# Fitting a minibinder to an EF-hand protein

A protein surface that mixes oily side chains with charged ones poses a double problem: a binder must cover the first without stranding the second away from water. Here that surface belongs to an EF-hand domain-containing protein from Eurotatoria, possibly a single domain of it. The binder has 63 residues, with two helices at the interface. All structures are models, and every binding outcome is predicted from them rather than measured.

Target sequence: MADLPSDKVDEAKQVFEVFDKKYEGKVDAFYIGDMLRSLGLYATQAECEKRGQTKKIGEKSIKVEEFLPIYSEFYKMPPKNFGTYEDFMEGLKLFDKESNGLMSLAELTQVLVAMAEKLDPQAVEEILRSTNTKDDAEGMFNYDVFVRALLQGPFPNEST

Starting binder: PNPFFDDSVSEEEIEFFEEVLSPMTFIIRRRLLVRRSDPEDPGGRILRRAIRKVWRRVRRQNQ

The two are predicted to dock like this:
Amino acid sequence: MADLPSDKVDEAKQVFEVFDKKYEGKVDAFYIGDMLRSLGLYATQAECEKRGQTKKIGEKSIKVEEFLPIYSEFYKMPPKNFGTYEDFMEGLKLFDKESNGLMSLAELTQVLVAMAEKLDPQAVEEILRSTNTKDDAEGMFNYDVFVRALLQGPFPNEST
Amino acid sequence: PNPFFDDSVSEEEIEFFEEVLSPMTFIIRRRLLVRRSDPEDPGGRILRRAIRKVWRRVRRQNQ
């Protein structure tokens, strides 16, 4: 393990143990990206798959001694920004055909499932529910409200 | 018609993926990790603490 501070090693071990739900000393390799993202790292699915992340649960497990080198590789990379309100609004504006602040919920869902980091459909449904995002009778929703709710985060009442 | 479902990928679509979709998906995945955690469980508390640190940086970036 190349030059990780001991507190970062301890933090990574604690997160690894959270994902070791059965206390077997191993975690399904499917969860490598989620562990890295919990530790604040910008871990794309492609980079995780190069380092052993699997596409399905049940294919392979790793021990903490196998996870720590992976964490070290990502830790040494400078993190990217987490996305800004301005970038998200500019990007989703491409789907706002009537320039009225609305876009198709079906199109948002398709883009999130089919492109880039490819969320599973259940993940998309969960995020829409957690942000209280619902389409109207025409299948449209207010994407400014969605982006603001998304960026506010999963910790209600933590405005600062 | 949605131009982002064509077989060809333009430089504008690549920019959209890297500047919008990828960061948005990371935010979504972190939110779901918290939502799926049990706040009464010690492991769930550890996970929430770790992600809360990340989220403070997200909020500062969007000030």

Each trial alters the incumbent, the best design so far, and is compared with it. Replaced residues belong to the binder, and the partners they touch belong to the target.

## Trial 1: Thr25Arg

Problem. Thr25, in the first helix, touches Glu117 and Leu119 of a target loop. What does a long, positive side chain do here?

Solution. Predicted affinity is about level, so the incumbent stays. Arginine hydrogen-bonds to the backbone of Val111, Leu112, Ala114 and Ala116, but the cost of shedding its water may cancel that gain.

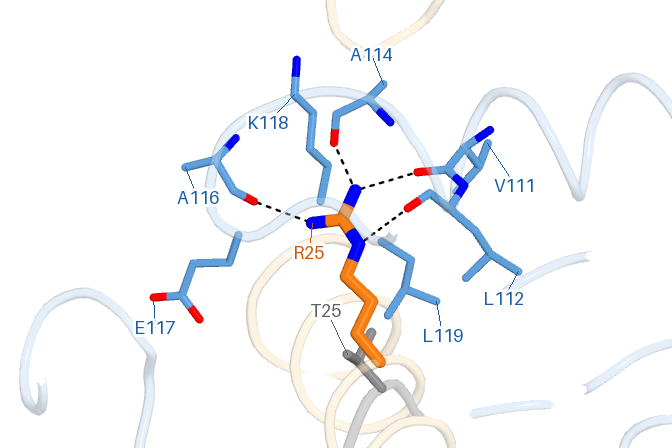
Thr25Arg beside target Val111, Leu112 and Ala116 through Leu119, with the old side chain gray, the new one orange and target residues blue. Throughout, dashed lines are the polar contacts of just the one model drawn; the text follows the consensus of the predictions, so the two can differ.

## Trial 2: Phe4Gln + Met24Glu + Leu33Ser

Problem. Phe4, in the opening loop, meets Met115. In the first helix, Met24 lies against Phe88, Leu92 and Leu150, and Leu33 against Asp34. Can all three turn polar?

Solution. The variant is far less likely to bind, by the model, which cannot place it reliably. Burying glutamate among oily residues is a plausible cause, though no replacement is isolated.

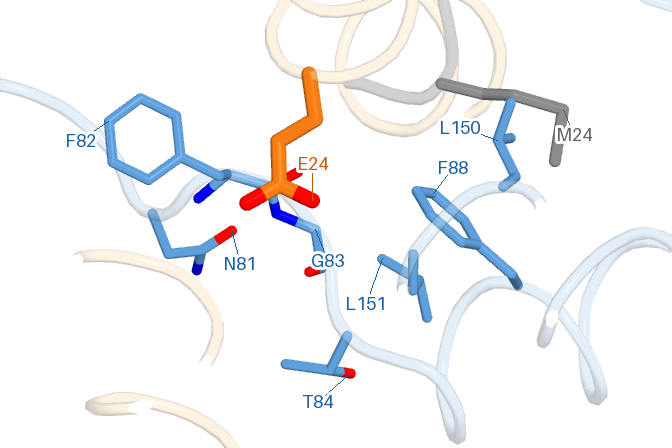
Met24Glu, laid onto the incumbent's pose, near target Phe88, Leu150 and Leu151.

## Trial 3: Phe16Arg

Problem. Phe16, in the first helix, rests on Gly91 and Phe95. What follows when a charge replaces this ring?

Solution. The replacement is computed to be strongly favorable and is carried forward. Arg16 finds no steady partner, but binder Phe4 now reaches Gln110, Val111 and Ala114, while binder Phe5 and Phe17 both meet Leu94 and Phe95. Removing one ring probably lets the others settle better.

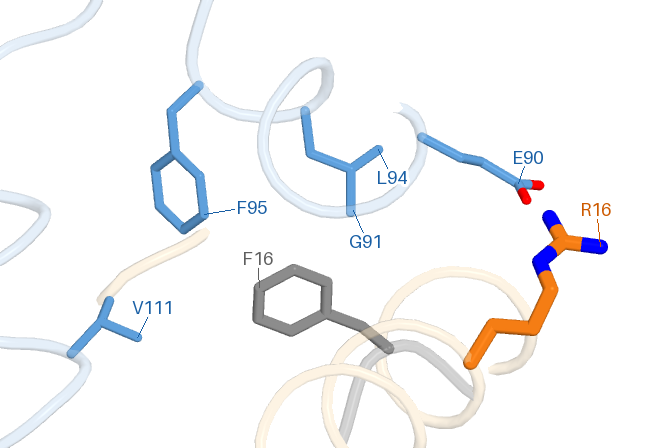
Phe16Arg near target Gly91, Leu94 and Phe95.

## Trial 4: Asn2Lys + Phe5Val + Glu18Ala

Problem. Loop residue Phe5 covers Leu94, Phe95 and Met115. Helical Glu18 also touches Met115, which Asn2 only grazes. How does this trio fare?

Solution. Predicted affinity is lower, and the incumbent stays. Val5 keeps only Phe95, Ala18 makes glancing contact and Lys2 has no lasting partner. Thinner coverage of this oily patch may be responsible.

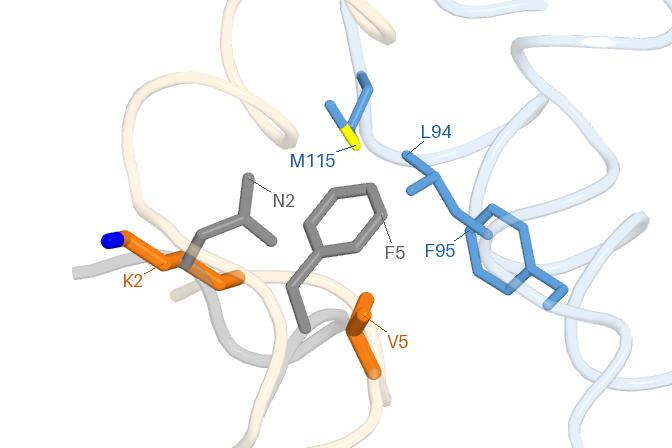
Phe5Val and Asn2Lys with target Leu94, Phe95 and Met115.

## Trial 5: Phe17Met

Problem. Phe17, in the first helix, touches Gly91, Leu94, Phe95, Val111 and Met115. Can a flexible hydrophobic chain substitute?

Solution. Methionine is predicted to destabilize the complex greatly and is dropped. It retains only Leu94 and Phe95, suggesting that a broad ring is needed to span the pocket.

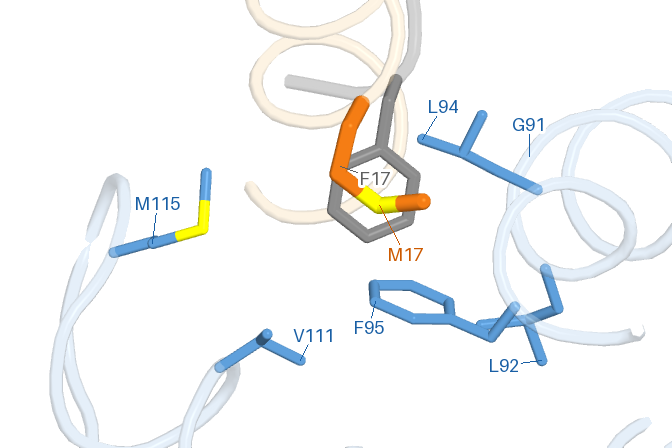
Phe17Met among target Leu94, Phe95, Val111 and Met115.

## Trial 6: Ile27Leu + Ala50Gly + Ile51Val

Problem. Ile27 meets Phe88 and Leu150. In the second helix, Ala50 skims Glu11, Val15 and Ser38, and Ile51 touches Ser38 and Phe155. Do these modest changes of shape matter?

Solution. Computed binding is essentially unchanged, and the incumbent remains. Leu27 keeps Phe88, Val51 keeps Phe155 and Gly50 stays marginal. The surviving aromatic contacts may suffice.

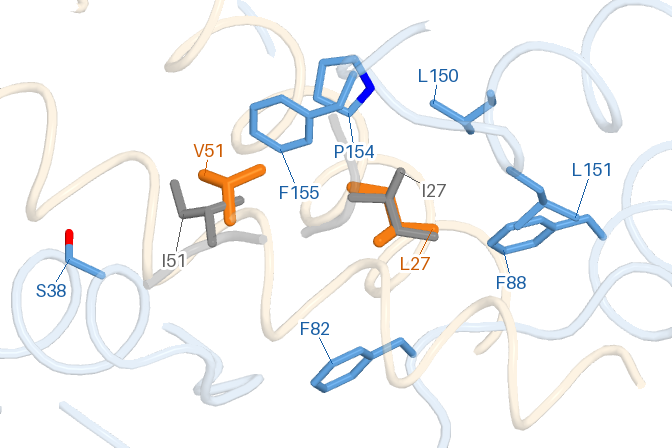
Ile27Leu and Ile51Val near target Ser38, Phe88, Leu150 and Phe155.

## Trial 7: Phe4His + Val20Phe + Arg52Ser

Problem. Phe4 contacts Gln110, Val111, Ala114 and Met115, and Val20 adjoins Asp87 and Phe88. Arg52, in the second helix, lies against Phe155 and forms a salt bridge with Glu158. What is the combined effect?

Solution. The set is computed to be highly unfavorable and is discarded. No dependable binding arrangement emerges, so crowding at position 20, a more polar ring and a lost charge remain competing explanations.

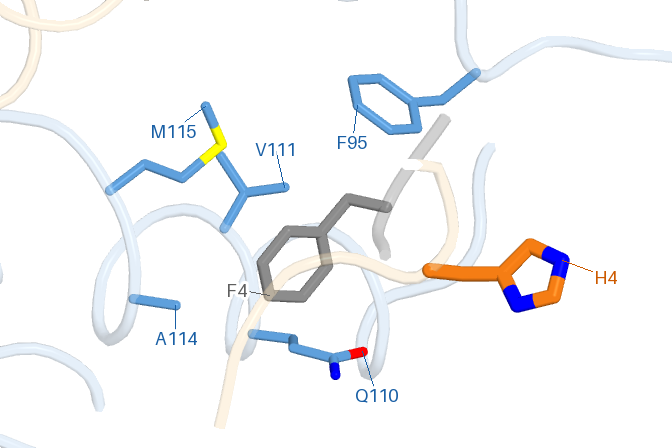
Phe4His near target Gln110, Val111, Ala114 and Met115.

## Trial 8: Arg52Lys

Problem. Can lysine, with the same charge, take over from Arg52 beside Phe155 and Glu158?

Solution. Predicted affinity is much lower, so arginine stays. Lys52 preserves both the Phe155 contact and the salt bridge, and the contacts therefore explain little. Arginine's flat, multi-donor tip may suit these partners better.

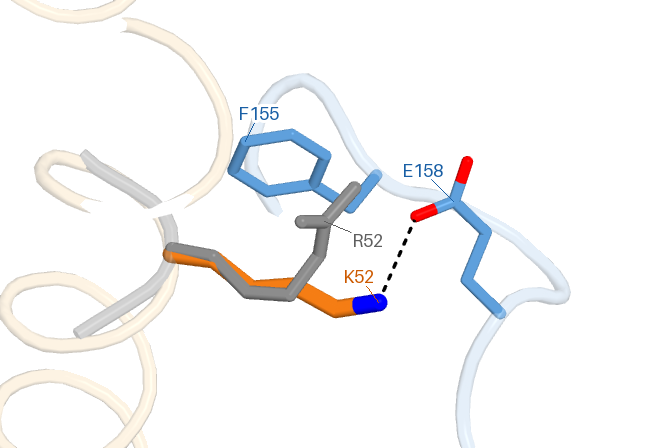
Arg52Lys with target Phe155 and Glu158.

## Trial 9: Lys53His

Problem. Lys53, in the second helix, forms a salt bridge with Glu11. How does histidine compare?

Solution. By the model, this variant is much less likely to bind, and it is set aside. His53 holds no steady contact, probably because it is shorter and mostly neutral.

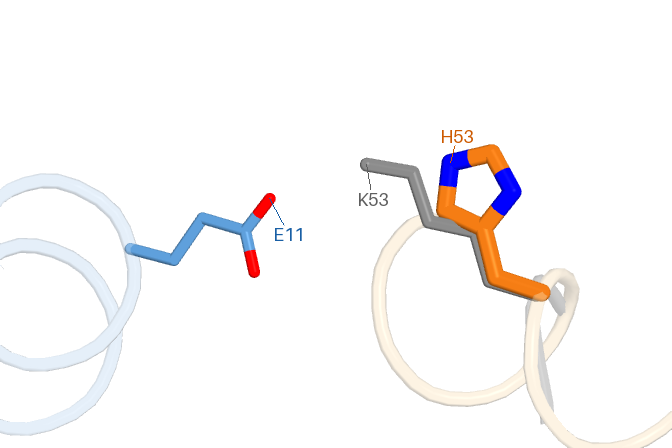
Lys53His with target Glu11.

## Trial 10: Ala50Leu

Problem. Ala50 only brushes Glu11, Val15 and Ser38. What does extra bulk do?

Solution. The change is computed to be roughly neutral and is not kept. Leu50 reaches Glu11 and Val15, while binder Ile46 loses Gln14. Since glycine was also tolerated in trial 6, size here seems to matter little.

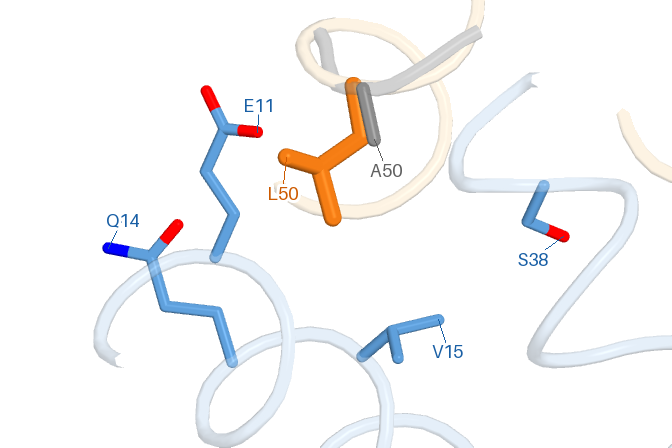
Ala50Leu near target Glu11, Gln14, Val15 and Ser38.

## Trial 11: Met24Ile

Problem. Met24 reaches Phe88, Leu92 and Leu150. Does a branched hydrophobic residue serve as well?

Solution. Isoleucine is predicted to destabilize the complex, so methionine remains. Ile24 touches only Phe88, which suggests that this pocket rewards reach as well as oiliness.

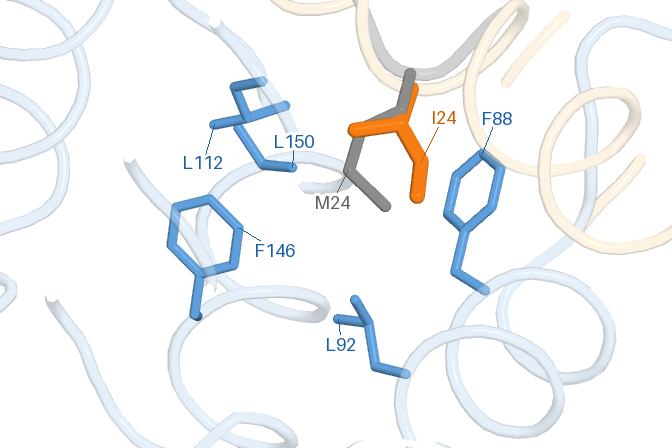
Met24Ile near target Phe88, Leu92 and Leu150.

## Trial 12: Arg36Met + Lys53Asn + Arg57Tyr

Problem. Arg36, in the first helix, pairs with Glu126. In the second, Lys53 pairs with Glu11 and Arg57 touches Phe82. What happens when all three become neutral?

Solution. Predicted affinity is far lower, and the incumbent stands. Met36 meets Phe19, but Asn53 and Tyr57 have no stable partners. The lost salt bridges are likely contributors, consistent with trial 9.

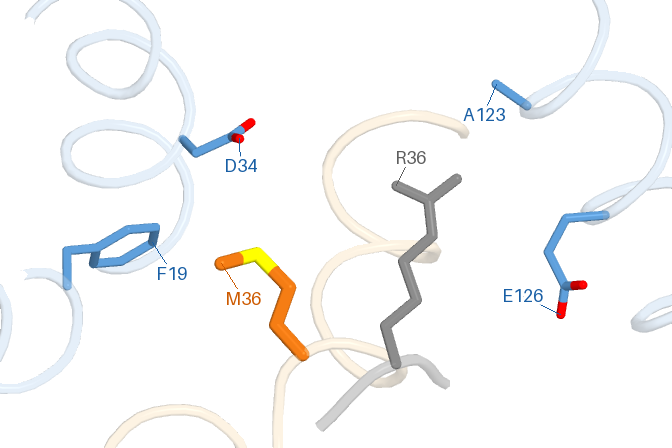
Arg36Met near target Phe19 and Glu126.

## Trial 13: Leu33Lys

Problem. Leu33 sits against both Phe19 and Asp34. How does a positive charge fare between a ring and an acid?

Solution. Lysine is computed to be unfavorable and is not adopted. It forms a salt bridge with Asp34 but gives up Phe19, apparently the more valuable partner.

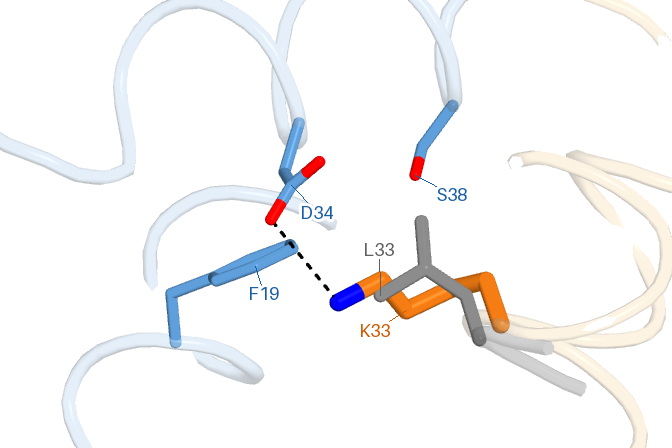
Leu33Lys with target Phe19, Asp34 and Ser38.

## Trial 14: Glu19Val + Arg30Trp + Val34Lys

Problem. Along the first helix, Glu19 grazes Tyr42 and Val34 touches Pro154 and Phe155. Arg30 meets Phe82 and hydrogen-bonds to the backbone of Arg37 and Leu41. What do these replacements do together?

Solution. They are predicted to destabilize the complex severely and are dropped. Val19 has no steady partner, and Lys34 adds a backbone bond to Pro154. Trp30 lies against Gly153 and Pro154 instead of making arginine's hydrogen bonds, a possible but unisolated cause.

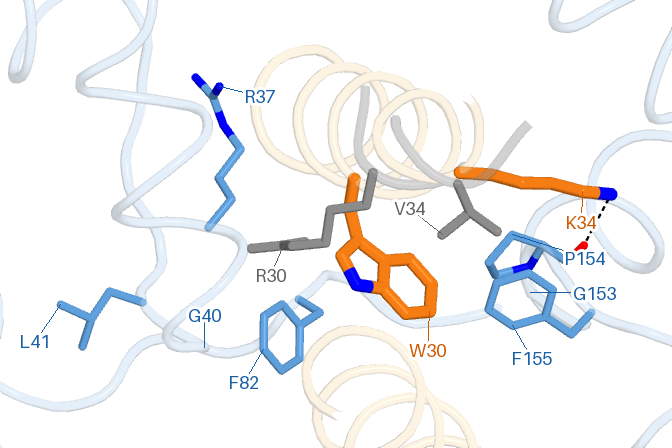
Arg30Trp and Val34Lys near target Arg37, Leu41, Pro154 and Phe155.

## Trial 15: Arg31Gly + Arg35Lys + Arg36Lys

Problem. Arg31 lies along Ile127 and Pro154, hydrogen-bonding to the backbone of Ala149, Leu150 and Gly153. Arg35 touches Ser130 near the like-charged Arg129, and Arg36 pairs with Glu126. Are these first-helix arginines interchangeable with smaller residues?

Solution. The model makes this variant less likely to bind, so the incumbent continues. Gly31 and Lys35 make only faint contacts, and Lys36 loses the salt bridge. Missing polar anchors may explain the decline, and glycine may also loosen the helix.

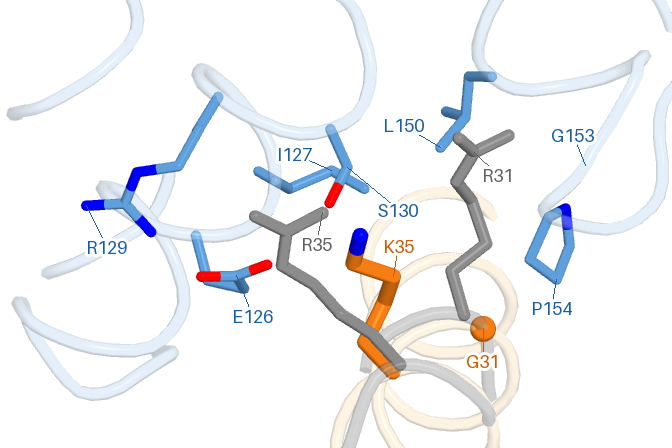
Arg31Gly and Arg35Lys near target Arg129, Ser130, Leu150 and Pro154.

## Trial 16: Trp55Gln

Problem. Trp55, in the second helix, covers Gln152, Gly153 and Pro154 and hydrogen-bonds to the Leu151 backbone. What does a smaller polar residue do?

Solution. Predicted affinity scarcely moves, and tryptophan stays. Gln55 touches Gly153 and bonds to the backbone of Leu150 and Leu151, perhaps offsetting the lost ring.

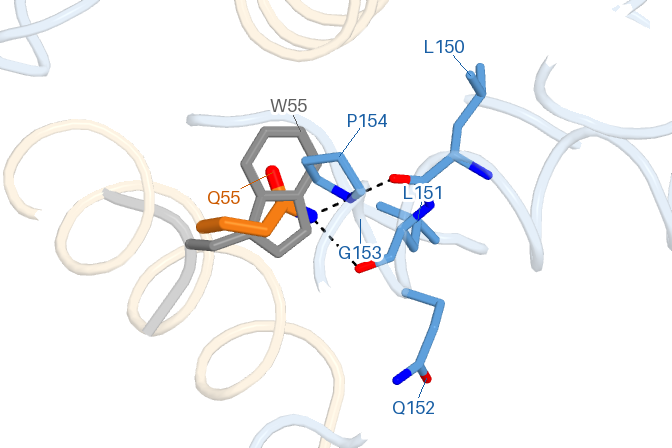
Trp55Gln beside target Leu150 through Pro154.

## Trial 17: Arg35Glu + Trp55Phe + Arg59His

Problem. Arg35 sits near Arg129, and Trp55 covers Gln152 through Pro154. Arg59, in the second helix, touches Thr160 and bonds to the backbone of Gln152 and Glu158. What comes of changing all three?

Solution. The set is predicted to stabilize the complex and becomes the incumbent. Glu35 hydrogen-bonds to Ser130 and touches Pro154, Phe55 keeps Gly153 and Pro154, and His59 bonds to the backbone of Leu151 and Gln152. Relief of repulsion from Arg129 may help, but the credit cannot be divided.

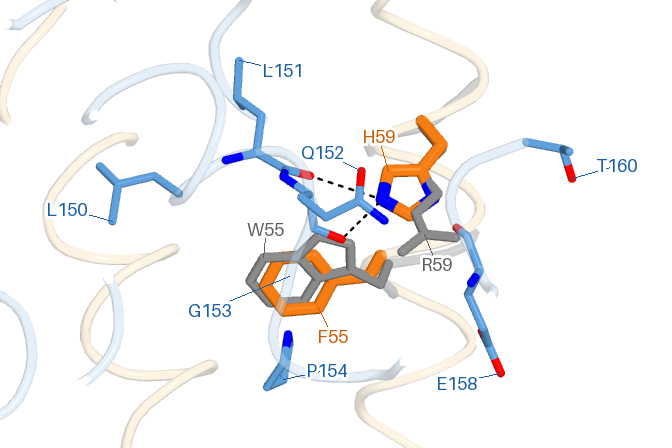
Trp55Phe and Arg59His near target Leu151, Gln152, Pro154 and Glu158.

## Trial 18: Leu33Val

Problem. Leu33 still touches Phe19 and Asp34. Can a shorter hydrophobic side chain do its job?

Solution. Valine is computed to be very unfavorable, so leucine is retained. Val33 keeps Asp34 but, like lysine earlier, loses Phe19, which again points to that contact's importance.

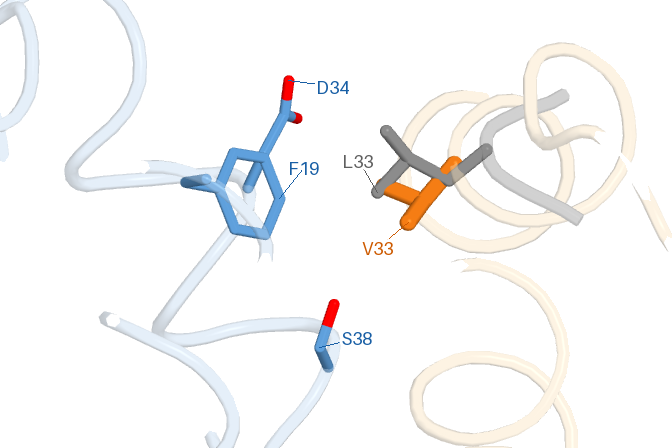
Leu33Val with target Phe19, Asp34 and Ser38.

## Trial 19: Glu13Ile

Problem. Glu13, in the first helix, just grazes Leu94. What does an oily residue bring?

Solution. Predicted affinity stays about the same, and the incumbent holds. Ile13 does settle against Leu94, but this contact may be too peripheral to count.

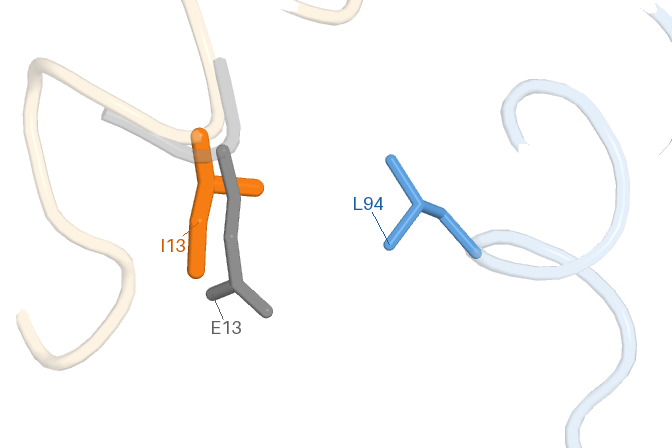
Glu13Ile with target Leu94.

## The final design

The best design carries Phe16Arg + Arg35Glu + Trp55Phe + Arg59His. Its predicted affinity is far higher than the starting binder's, and its interface is modelled with confidence. In this complex, binder Arg16 forms a salt bridge with target Asp87.

Final binder: PNPFFDDSVSEEEIERFEEVLSPMTFIIRRRLLVERSDPEDPGGRILRRAIRKVFRRVHRQNQ

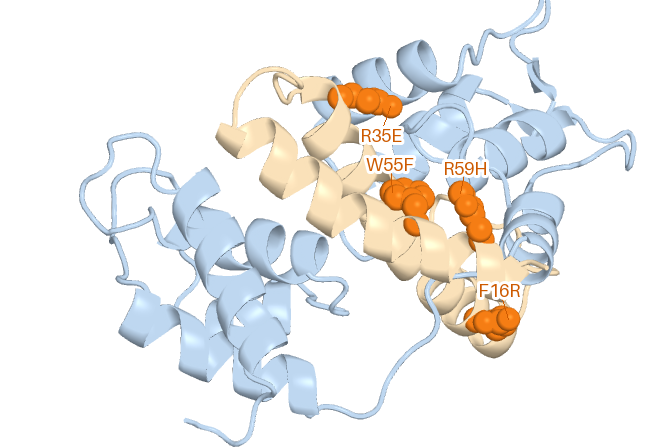
The whole final complex, with the target pale blue, the binder pale orange and side chains that differ from the start as orange spheres.

## What this target wants

The predictions favor hydrophobic side chains of particular shapes. Binder Phe17 spans the pocket between target Phe95, Val111 and Met115, probably helped by binder Phe4 and Phe5, while position 16 does better with arginine than with another phenylalanine. Position 24 favors methionine's reach toward target Leu92 and Leu150, and position 33 favors leucine against target Phe19.

Among polar contacts, the predictions favor binder Arg52 beside target Phe155 and Glu158, and binder Lys53 opposite target Glu11. Evidence from combined replacements also supports keeping binder Arg30 and Arg31 for backbone hydrogen bonds and Arg36 for target Glu126, and adopting Glu35, Phe55 and His59 together. Binder positions 13, 25, 50 and 55 tolerate the alternatives tried.

The models argue against shortening the hydrophobic anchors, trading them for charges, or assuming that lysine can stand in for arginine. An added contact alone is no assurance of higher predicted affinity.